The site on this target, an Hpt domain-containing protein from a Bacteroidales bacterium, is a mostly helical surface on which nonpolar side chains lie among hydroxyl groups and charges. A binder, here a nanobody, has to cover the former while leaving the latter with water or suitable partners. All structures and effects on binding described here are computational predictions, not measurements.

Target sequence: MNRKFKYVKLSYLKELSEESNDFIAEMINIFIRQVPVYITNMNKYLKDRNYEALNREAHTAKSSAMVFNMEETAEILKEIELTANDNNRNSISALISKAGNELNLACRELTDYLSEITNS

Starting nanobody: QVQLQESGGGLVQAGGSLRLSCAASGSKYSFFIMGWYRQAPGKQREFVAISFLGSGYYAGSVKGRFTISRDNAKNTVYLQMNSLEPEDTAVYYCNVFDDGVSYWGQGTQVTVSA

Computed backbone of the complex, before any changes:
């Protein structure tokens, strides 16, 4: 790996895509578009006390993050998915903020990577 | 825990069509990535098609001839294979990726005769 990533590892995505840059770029673009949606929806469902929807959204975000091997971020999302309830809403809000920040930083890393593979 | 059941393989003449199905069970949620790989005798398993967040991606050799689709309510992925060629002869494997884990089916044989 030529790029130093803090949050992302591309090993699984490269294996999955058979190292096709077009496939890699499309998967990255989908992820970048979805991260704001995950964050917005998790906050909305927490505010609405809709824990079924919150759990589903956290699971989807976790699975999406695992395509990019974001194991620590995935553990935060797993905690949201498995534990959110009326008794811990402030704690869950903090976890959403922490996961959201890591997801956004991953998007910056991936955006930089996209510019490298399109300029090669 | 996750179980994959493949169907739809068989023998078909060149130019014909087949539709493969793979039903996945054992998870509360829809699987994030579902797809198809294939392995011809003496060759490595190769990517055929994958469904990711409502989009389908295809190997160059099958693009335009194969279509992947899914029914999330049934946790089932389909591969519609048109204009089949003898080079498509292989065992076709269903693959599901969820939460960092890949699951593989046992495979279904597709044989395309000249």
């Amino acid at each position: 790996m030529n790029r130093k990533f803090k949050y992302v590892k591309l090993s699984y995505l490269k294996e999955l895509s058979e190292e096709s840059n077009d496939f890699i770029a499309e998967m990255i673009n989908i992820f970048i578009r979805q991260v704001p949606v995950y964050i917005t929806n998790m906050n909305k469902y927490l505010k609405d006390r809709n824990y079924e929807a919150l759990n589903r959204e956290a699971h989807t975000a976790k699975s999406s993050a695992m395509v990019f091997n974001m194991e620590e971020t995935a553990e935060i999302l797993k905690e949201i998915e498995l534990t959110a309830n009326d008794n811990n809403r402030n704690s869950i809000s903090a976890l959403i903020s922490k996961a959201g920040n890591e997801l956004n930083l991953a998007c910056r890393e991936l955006t930089d990577y996209l510019s490298e593979i399109t300029n090669s | 825990q996750v179980q994959l059941q493949e169907s739809g393989g068989g023998l078909v003449q060149a130019g014909g069509s087949l539709r493969l199905s793979c039903a996945a069970s054992g998870s509360k949620y829809s699987f994030f990535i579902m797809g198809w790989y294939r392995q011809a005798p003496g060759k490595q398993r190769e990517f055929v098609a994958i469904s990711f967040l409502g989009s389908g991606y295809y190997a160059g050799s099958v693009k335009g001839r194969f279509t992947i689709s899914r029914d999330n309510a049934k946790n089932t992925v389909y591969l519609q294979m048109n204009s089949l060629e003898p080079e498509d002869t292989a065992v076709y494997y269903c693959n599901v990726f969820d939460d960092g884990v890949s699951y593989w089916g046992q495979g279904t044989q597709v044989t395309v005769s000249a």

Numbering is sequential along each chain and follows no antibody scheme. Replacements are always in the binder, and the residues they contact belong to the target. Each variant is compared with the template, the best design up to that point.

## Variant 1: F32N, D99S, G100V

Phe32 in CDR1 rests on target Ser63, Ser64 and Val67. In CDR3, Asp99 forms a salt bridge with Lys62, and Gly100 grazes Met66. The combination is predicted to be deleterious and is dropped. Asn32 hydrogen-bonds to Ser64 and the Thr60 backbone but leaves Val67, Ser99 loses the bridge, and Val100 adds little. The new hydrogen bonds apparently do not repay the lost ring and charge pair.

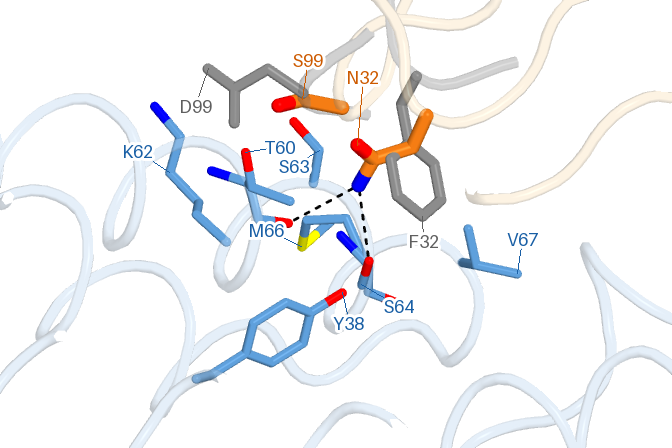
F32N and D99S near target Lys62, Ser64 and Val67, with old side chains gray, new ones orange and target residues blue. Each close-up shows one of several predicted models, with close polar atoms joined by dashes; a bond that most other predictions lack is treated as absent in the text.

## Variant 2: Y29H, Y57I, D98E

Tyr29 in CDR1 touches target Arg56, His59 and Glu81, Tyr57 in CDR2 lies on Phe23 and Glu26, and Asp98 hydrogen-bonds to His59 and Ser63. These replacements are predicted to be beneficial and enter the template. His29 keeps only His59, Glu98 loses the hydrogen bonds, and Ile57 contacts Glu26, Met27 and Ile30. Aliphatic packing by Ile57 may outweigh the losses, although its effect is not isolated.

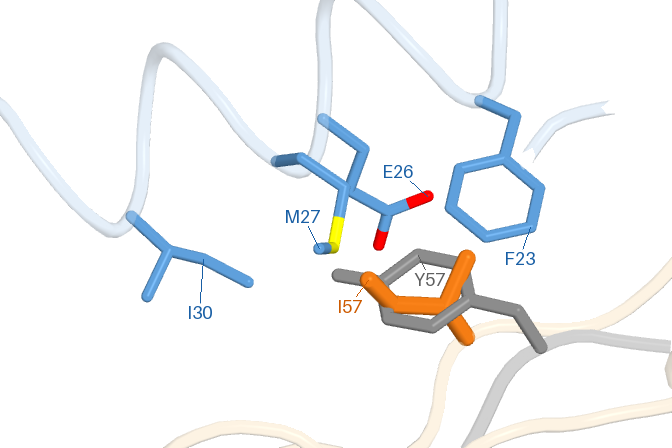
Y57I beside target Phe23, Glu26, Met27 and Ile30.

## Variant 3: F32L, D99Y, G100F

Phe32 still covers target Ser63, Ser64 and Val67, while Asp99 now only brushes Lys62 and Met66, and Gly100 skims Met66. The predicted effect is deleterious, so the template stands. Tyr99 packs against Met66 and Phe100 against Asn69, but Leu32 falls short of Val67. Nonpolar character alone may be insufficient at position 32.

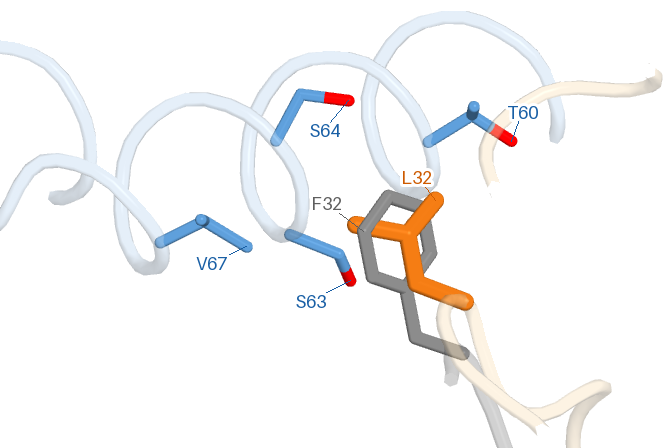
F32L with target Ser63, Ser64 and Val67.

## Variant 4: F52K, L53N, F97Y

In CDR2, Phe52 contacts target Met27 and Ile30, and Leu53 contacts Ile30 and Gln34. Phe97 in CDR3 sits against Tyr12 and Val67. This variant is predicted to be strongly deleterious and is discarded. Lys52 hydrogen-bonds to Gln34 but gives up Met27, Asn53 scarcely reaches the target, and Tyr97 adds hydrogen bonds to the backbone of Ser63 and Val67. Stripping water from polar groups on a nonpolar patch is a likely cost.

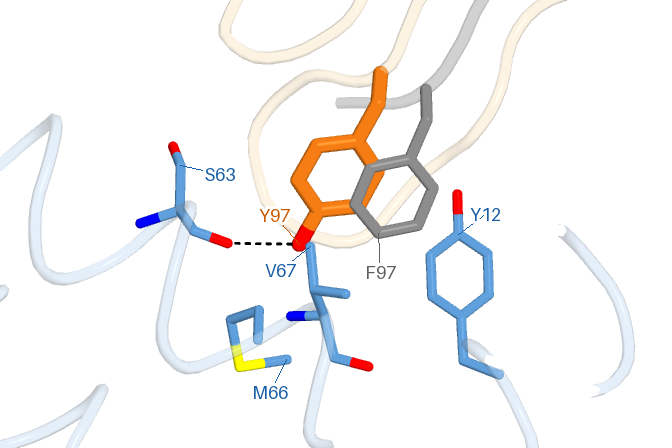
F97Y among target Tyr12, Ser63, Met66 and Val67.

## Variant 5: I33T, S55N, D99E

All three original residues make marginal contacts: Ile33 with target Leu16, Met27 and Val67, Ser55 with Ile30, and Asp99 with Lys62 and Met66. The set is predicted to be neutral and is not retained. Glu99 forms a salt bridge with Lys62 and Asn55 meets Ile30, whereas Thr33 only grazes Tyr12 and binder Ile50 loses Met27. Small gains and losses may cancel.

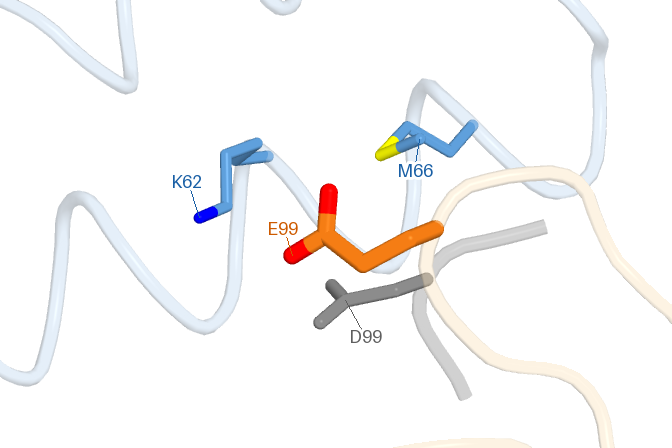
D99E near target Lys62 and Met66.

## Variant 6: F32Y, F52V, S102T

Phe32 lies over target Ser63, Ser64 and Val67, Phe52 over Met27 and Ile30, and Ser102 in CDR3 has no stable partner. The change is predicted to be beneficial, and all three replacements are carried forward. Tyr32 preserves the ring contacts, adds Thr60 and hydrogen-bonds to Ser64. Val52 keeps Met27 and Ile30, and Thr102 hydrogen-bonds to Tyr12. The gain plausibly comes from adding polar bonds while retaining most of the packing.

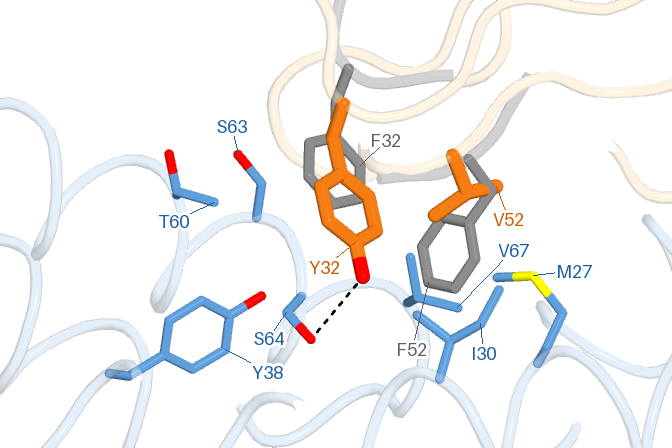
F32Y and F52V with target Met27, Ile30, Ser64 and Val67.

## Variant 7: Y32N, I57R, F97S

Tyr32 spans target Thr60, Ser63, Ser64 and Val67, Ile57 now touches Phe23, Glu26 and Met27, and Phe97 contacts Tyr12, Met66 and Val67. Replacing them is predicted to be strongly deleterious, and the template is kept. Asn32 hydrogen-bonds to Ser64 and the Ser63 backbone and Arg57 pairs with Glu18, but Ser97 barely reaches Tyr12. The binder shifts, and its framework residues Tyr37 and Phe47 lose hydrogen bonds to Leu16 and Glu18. The two rings probably help to seat it.

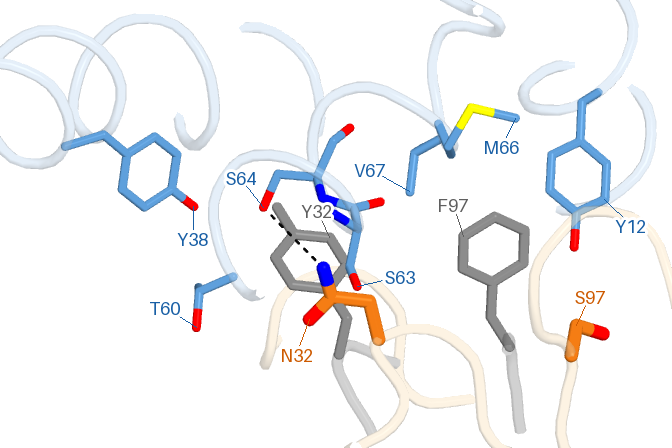
Y32N and F97S near target Tyr12, Ser64, Met66 and Val67.

## Variant 8: I33V, L53F, F97Y

Ile33 lightly touches target Leu16, Met27 and Val67, Leu53 rests on Gln34, and Phe97 on Tyr12, Met66 and Val67. Predicted to be deleterious, the variant is set aside. Val33 only brushes Val67, Phe53 adds Thr60, and Tyr97 keeps its neighbors while hydrogen-bonding to the Met66 backbone. The contacts do not explain the loss, although burying a hydroxyl at 97 may be costly.

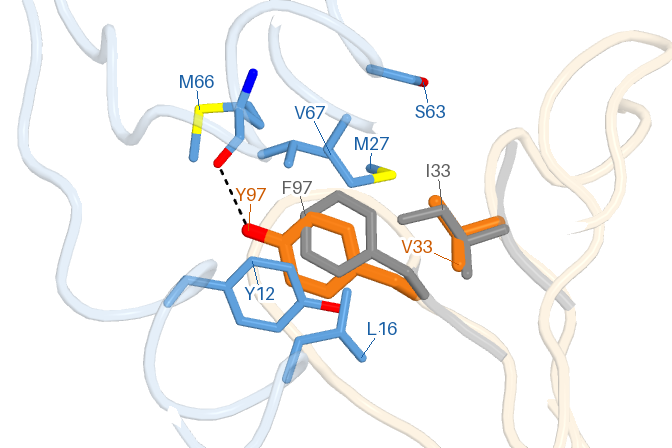
F97Y and I33V with target Tyr12, Leu16, Met66 and Val67.

## Variant 9: Y32F, I33L, I57Y

Tyr32 hydrogen-bonds to target Ser64, Ile33 skims Leu16, Met27 and Val67, and Ile57 contacts Phe23, Glu26 and Met27. The outcome is predicted to be deleterious, and none of the three is kept. Phe32 retains the packing without the hydrogen bond, and Leu33 settles on Leu16. Tyr57 gains Asp22 and a bond to the Phe23 backbone but loses Met27. Both reversions undo parts of earlier gains, and either could be responsible.

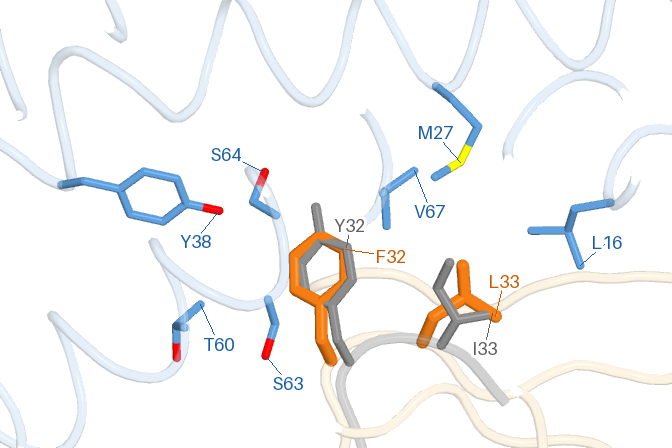
Y32F and I33L near target Leu16, Met27, Ser64 and Val67.

## Variant 10: Y32I, F97L, T102A

Tyr32 and Phe97 both bear on target Val67, with further contacts that include Ser64 and Met66 respectively, and Thr102 hydrogen-bonds to Tyr12. A strongly deleterious effect is predicted, leaving the template unchanged. Ile32 keeps only Thr60 and Ser63, Leu97 keeps only Tyr12, and Ala102 cannot make the hydrogen bond. The aliphatic side chains seem too small to cover what the rings did.

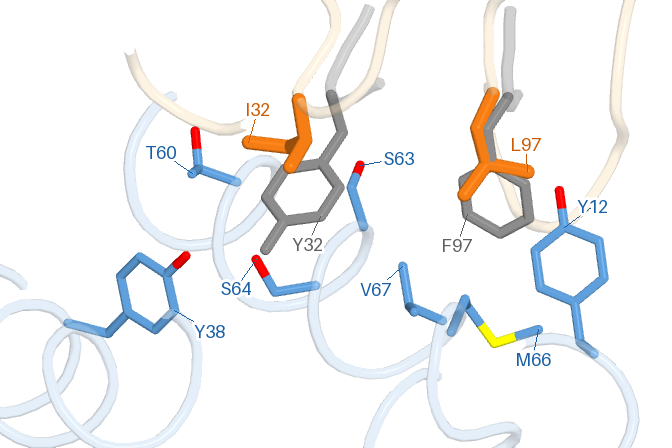
Y32I and F97L with target Tyr12, Ser63, Met66 and Val67.

## Variant 11: Y32R, V52L, L53I

Tyr32 covers the patch around target Ser64, Val52 contacts Met27 and Ile30, and Leu53 contacts Gln34. This set is predicted to be strongly deleterious and is rejected. The complex cannot be modelled reliably, so no new contacts are assigned. Arg32 is the most drastic chemical change, but its role remains conjecture.

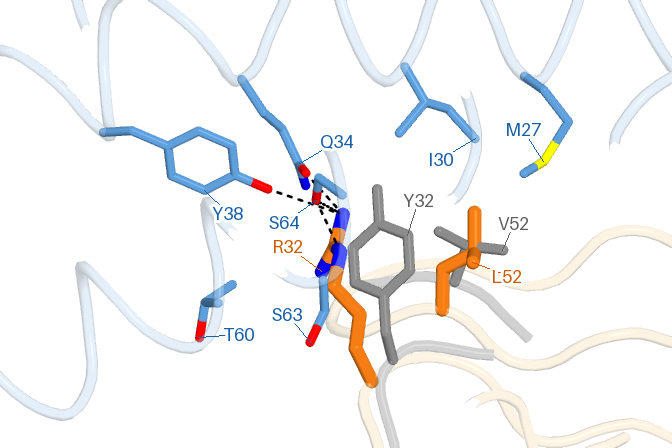
Y32R and V52L near target Met27, Ile30, Ser63 and Ser64.

## Variant 12: H29Q, I50W, I57R

His29 lies against target His59, Ile50 in CDR2 against Phe23, and Ile57 against Phe23, Glu26 and Met27. Together the replacements are predicted to be strongly deleterious and go no further. Gln29 adds Arg56 and Trp50 adds Leu16 and Met27, but Arg57 retains only Phe23. As in variant 7, which also carries Arg57, binder Tyr37 loses its packing with Leu16 and Phe47 its backbone bond to Glu18. Extra bulk or charge may displace the framework.

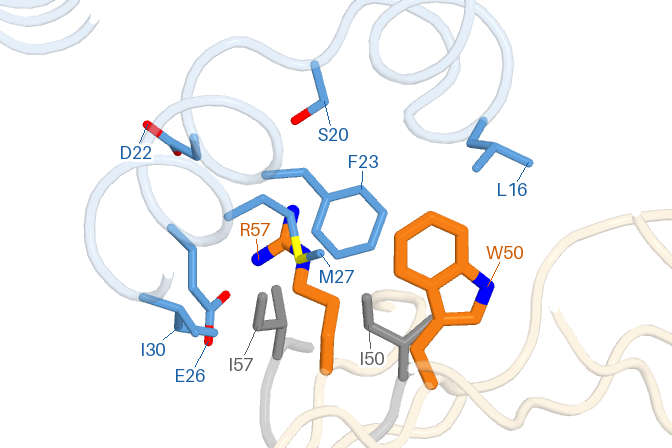
I57R and I50W beside target Leu16, Phe23, Glu26 and Met27.

## Variant 13: V52W, F97W, T102V

Val52 touches target Met27 and Ile30, Phe97 touches Tyr12, Met66 and Val67, and Thr102 hydrogen-bonds to Tyr12. The variant is predicted to be deleterious and is not adopted. Trp52 extends to Phe31 and Ser64, while Trp97 trades Met66 and Val67 for Leu13 and Leu16. Val102 meets Tyr12 without a hydrogen bond, and binder Tyr32 loses its bond to Ser64. The larger rings appear to disturb existing interactions.

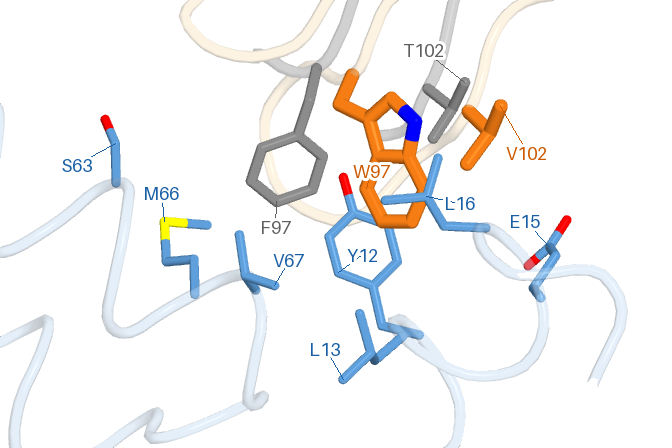
F97W and T102V with target Tyr12, Leu13, Leu16 and Met66.

## Variant 14: Y32D, I57L, G100L

Tyr32 contacts target Thr60, Ser63, Ser64 and Val67, Ile57 contacts Phe23, Glu26 and Met27, and Gly100 grazes Met66. The prediction is strongly deleterious, and the template is retained. Asp32 hydrogen-bonds to Thr60 and Ser63 but abandons Ser64 and Val67. Leu57 exchanges Phe23 for Ile30, and Leu100 reaches Met66 and Glu71. A short carboxylate is probably a poor substitute for a ring on this uncharged patch.

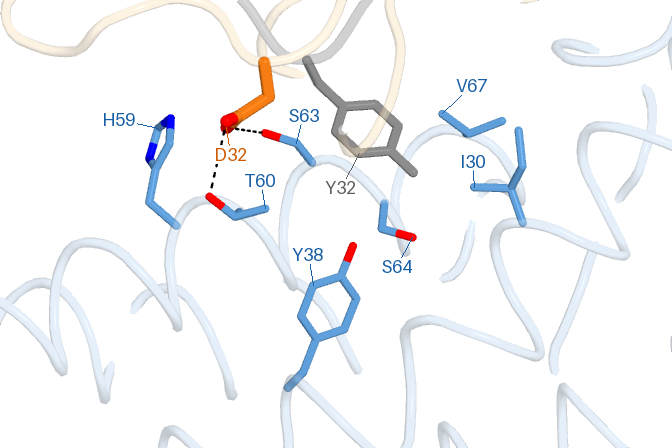
Y32D near target Thr60, Ser63, Ser64 and Val67.

## Variant 15: I33L, S55W, D99E

Ile33 only brushes target Leu16, Met27 and Val67, as Ser55 does Ile30 and Asp99 does Lys62 and Met66. These replacements are predicted to be beneficial and form the new template. Trp55 spreads across Ile30, Arg33 and Gln34, while Leu33 remains marginal. Glu99 bridges to Lys62, though it also approaches the like-charged Glu81. Because D99E appears in a neutral variant and I33L in a deleterious one, the surface covered by Trp55 is the likeliest source of the gain, but this is not tested alone.

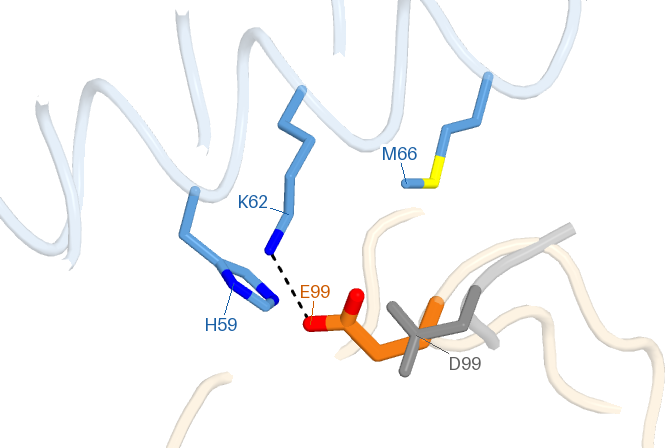
D99E with target His59, Lys62 and Met66.

## Variant 16: V52M, F97I, G100A

Val52 rests on target Met27 and Ile30, Phe97 on Tyr12, Met66 and Val67, and Gly100 skims Met66. The combination is predicted to be strongly deleterious and is discarded. Met52 keeps the same partners and Ala100 contacts Met66, but Ile97 holds Tyr12 and Leu16 while releasing Met66 and Val67. Loss of the ring is a plausible cause, as in variants 7 and 10.

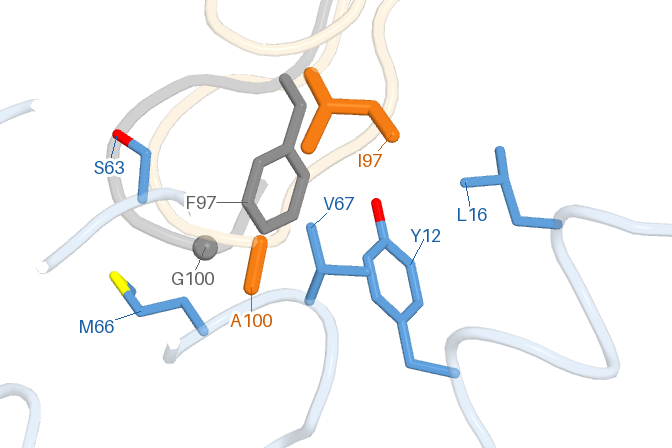
F97I and G100A near target Tyr12, Leu16, Met66 and Val67.

## Variant 17: Y32H, L33V, G100V

Tyr32 covers target Ser63, Ser64 and Val67, Leu33 lightly touches Leu16 and Met27, and Gly100 brushes Met66. A strongly deleterious result is predicted, so the template stands. His32 loses Val67 and the Ser64 hydrogen bond, both valines make only glancing contacts, and binder Glu99 parts from Lys62. The smaller, more polar imidazole seems unable to stand in for tyrosine.

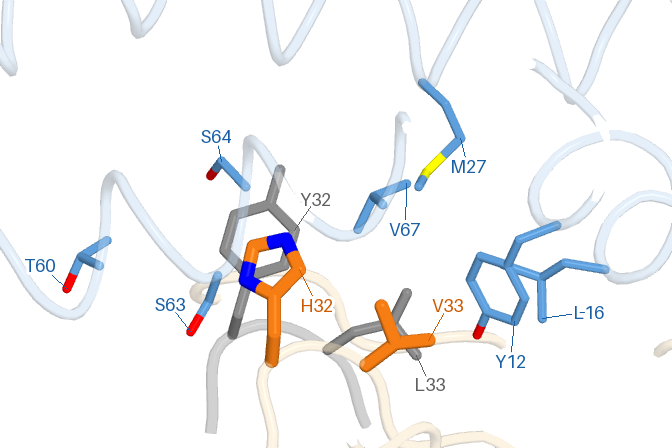
Y32H and L33V with target Leu16, Ser63, Ser64 and Val67.

## Variant 18: Y32F, L33G, T102N

Tyr32 and Thr102 hydrogen-bond to target Ser64 and Tyr12 respectively, and Leu33 grazes Leu16 and Met27. This variant is predicted to be deleterious and is dropped. Asn102 still bonds to Tyr12, but Gly33 has no stable contact and binder Phe97 moves from Met66 to Leu16. Phe32 again packs without bonding to Ser64, consistent with a role for the hydroxyl, though glycine may also loosen CDR1.

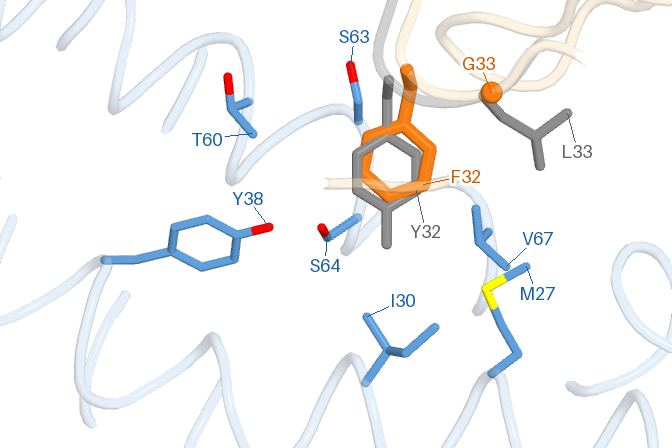
Y32F and L33G near target Met27, Ser63, Ser64 and Val67.

## Variant 19: H29T, Y32S, I50F

His29 now hydrogen-bonds to target Asn55 and touches Arg56 and His59. Tyr32 covers Ser63, Ser64 and Val67, and Ile50 contacts Leu16 and Phe23. The set is predicted to be strongly deleterious and is not kept. Thr29 retains only His59, and Ser32 scarcely reaches Thr60. Phe50 adds Met27, which apparently cannot offset the thinning of the CDR1 interface.

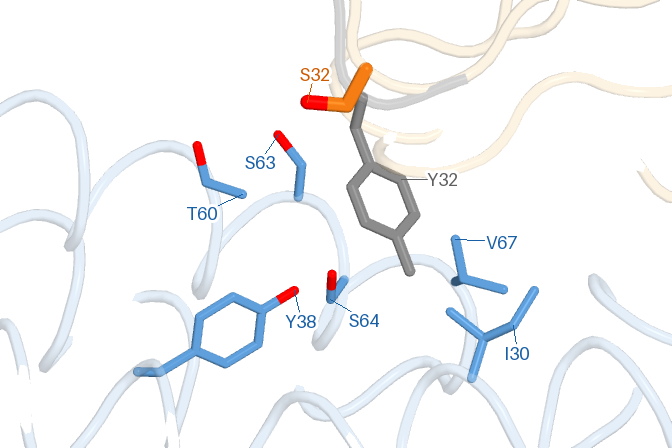
Y32S with target Thr60, Ser63, Ser64 and Val67.

## Final design and requirements of the site

Variant 15 is the best design overall, with a confidently modelled interface and a large predicted improvement over the start. It carries Y29H, F32Y, I33L, F52V, S55W, Y57I, D98E, D99E and S102T.

Final nanobody: QVQLQESGGGLVQAGGSLRLSCAASGSKHSFYLMGWYRQAPGKQREFVAISVLGWGIYAGSVKGRFTISRDNAKNTVYLQMNSLEPEDTAVYYCNVFEEGVTYWGQGTQVTVSA

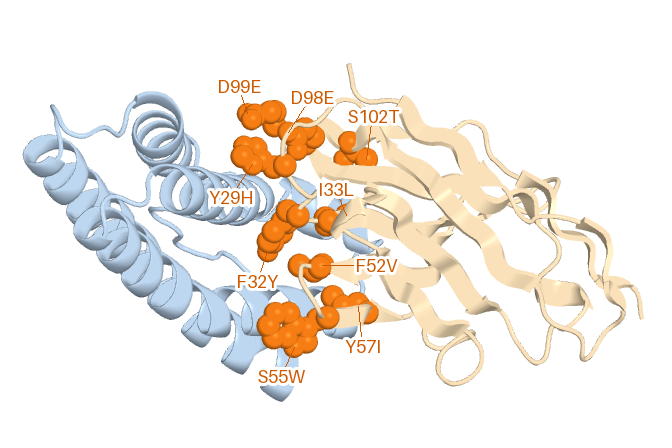
The final complex, with the target pale blue, the binder pale orange and side chains that differ from the start as orange spheres.

Because replacements come in groups, preferences at single positions are inferences. The predictions favor two six-membered rings on the binder flanking target Val67: tyrosine at 32, covering Ser63 and hydrogen-bonding to Ser64, and phenylalanine at 97, against Tyr12 and Met66. Every variant that replaces Tyr32 or Phe97 is predicted to be deleterious.

Along the target surface from Leu16 and Phe23 to Gln34, the predictions favor aliphatic binder side chains (Ile50, Val52, Leu53 and Ile57), with the broad Trp55 over target Ile30, Arg33 and Gln34. Binder Tyr37 and Phe47 supply framework contacts with target Leu16 and Glu18. Around this core, the favored polar pairings are binder His29 with target Asn55, Thr102 with Tyr12 and, less certainly, Glu99 with Lys62.

The predictions disfavor small, aliphatic or charged residues at binder position 32, positive charge at 52 or 57, and bulky rings at 50. No variant that replaces Gly100 improves on its template. Above all, they disfavor exchanging a well-seated ring for extra hydrogen bonds.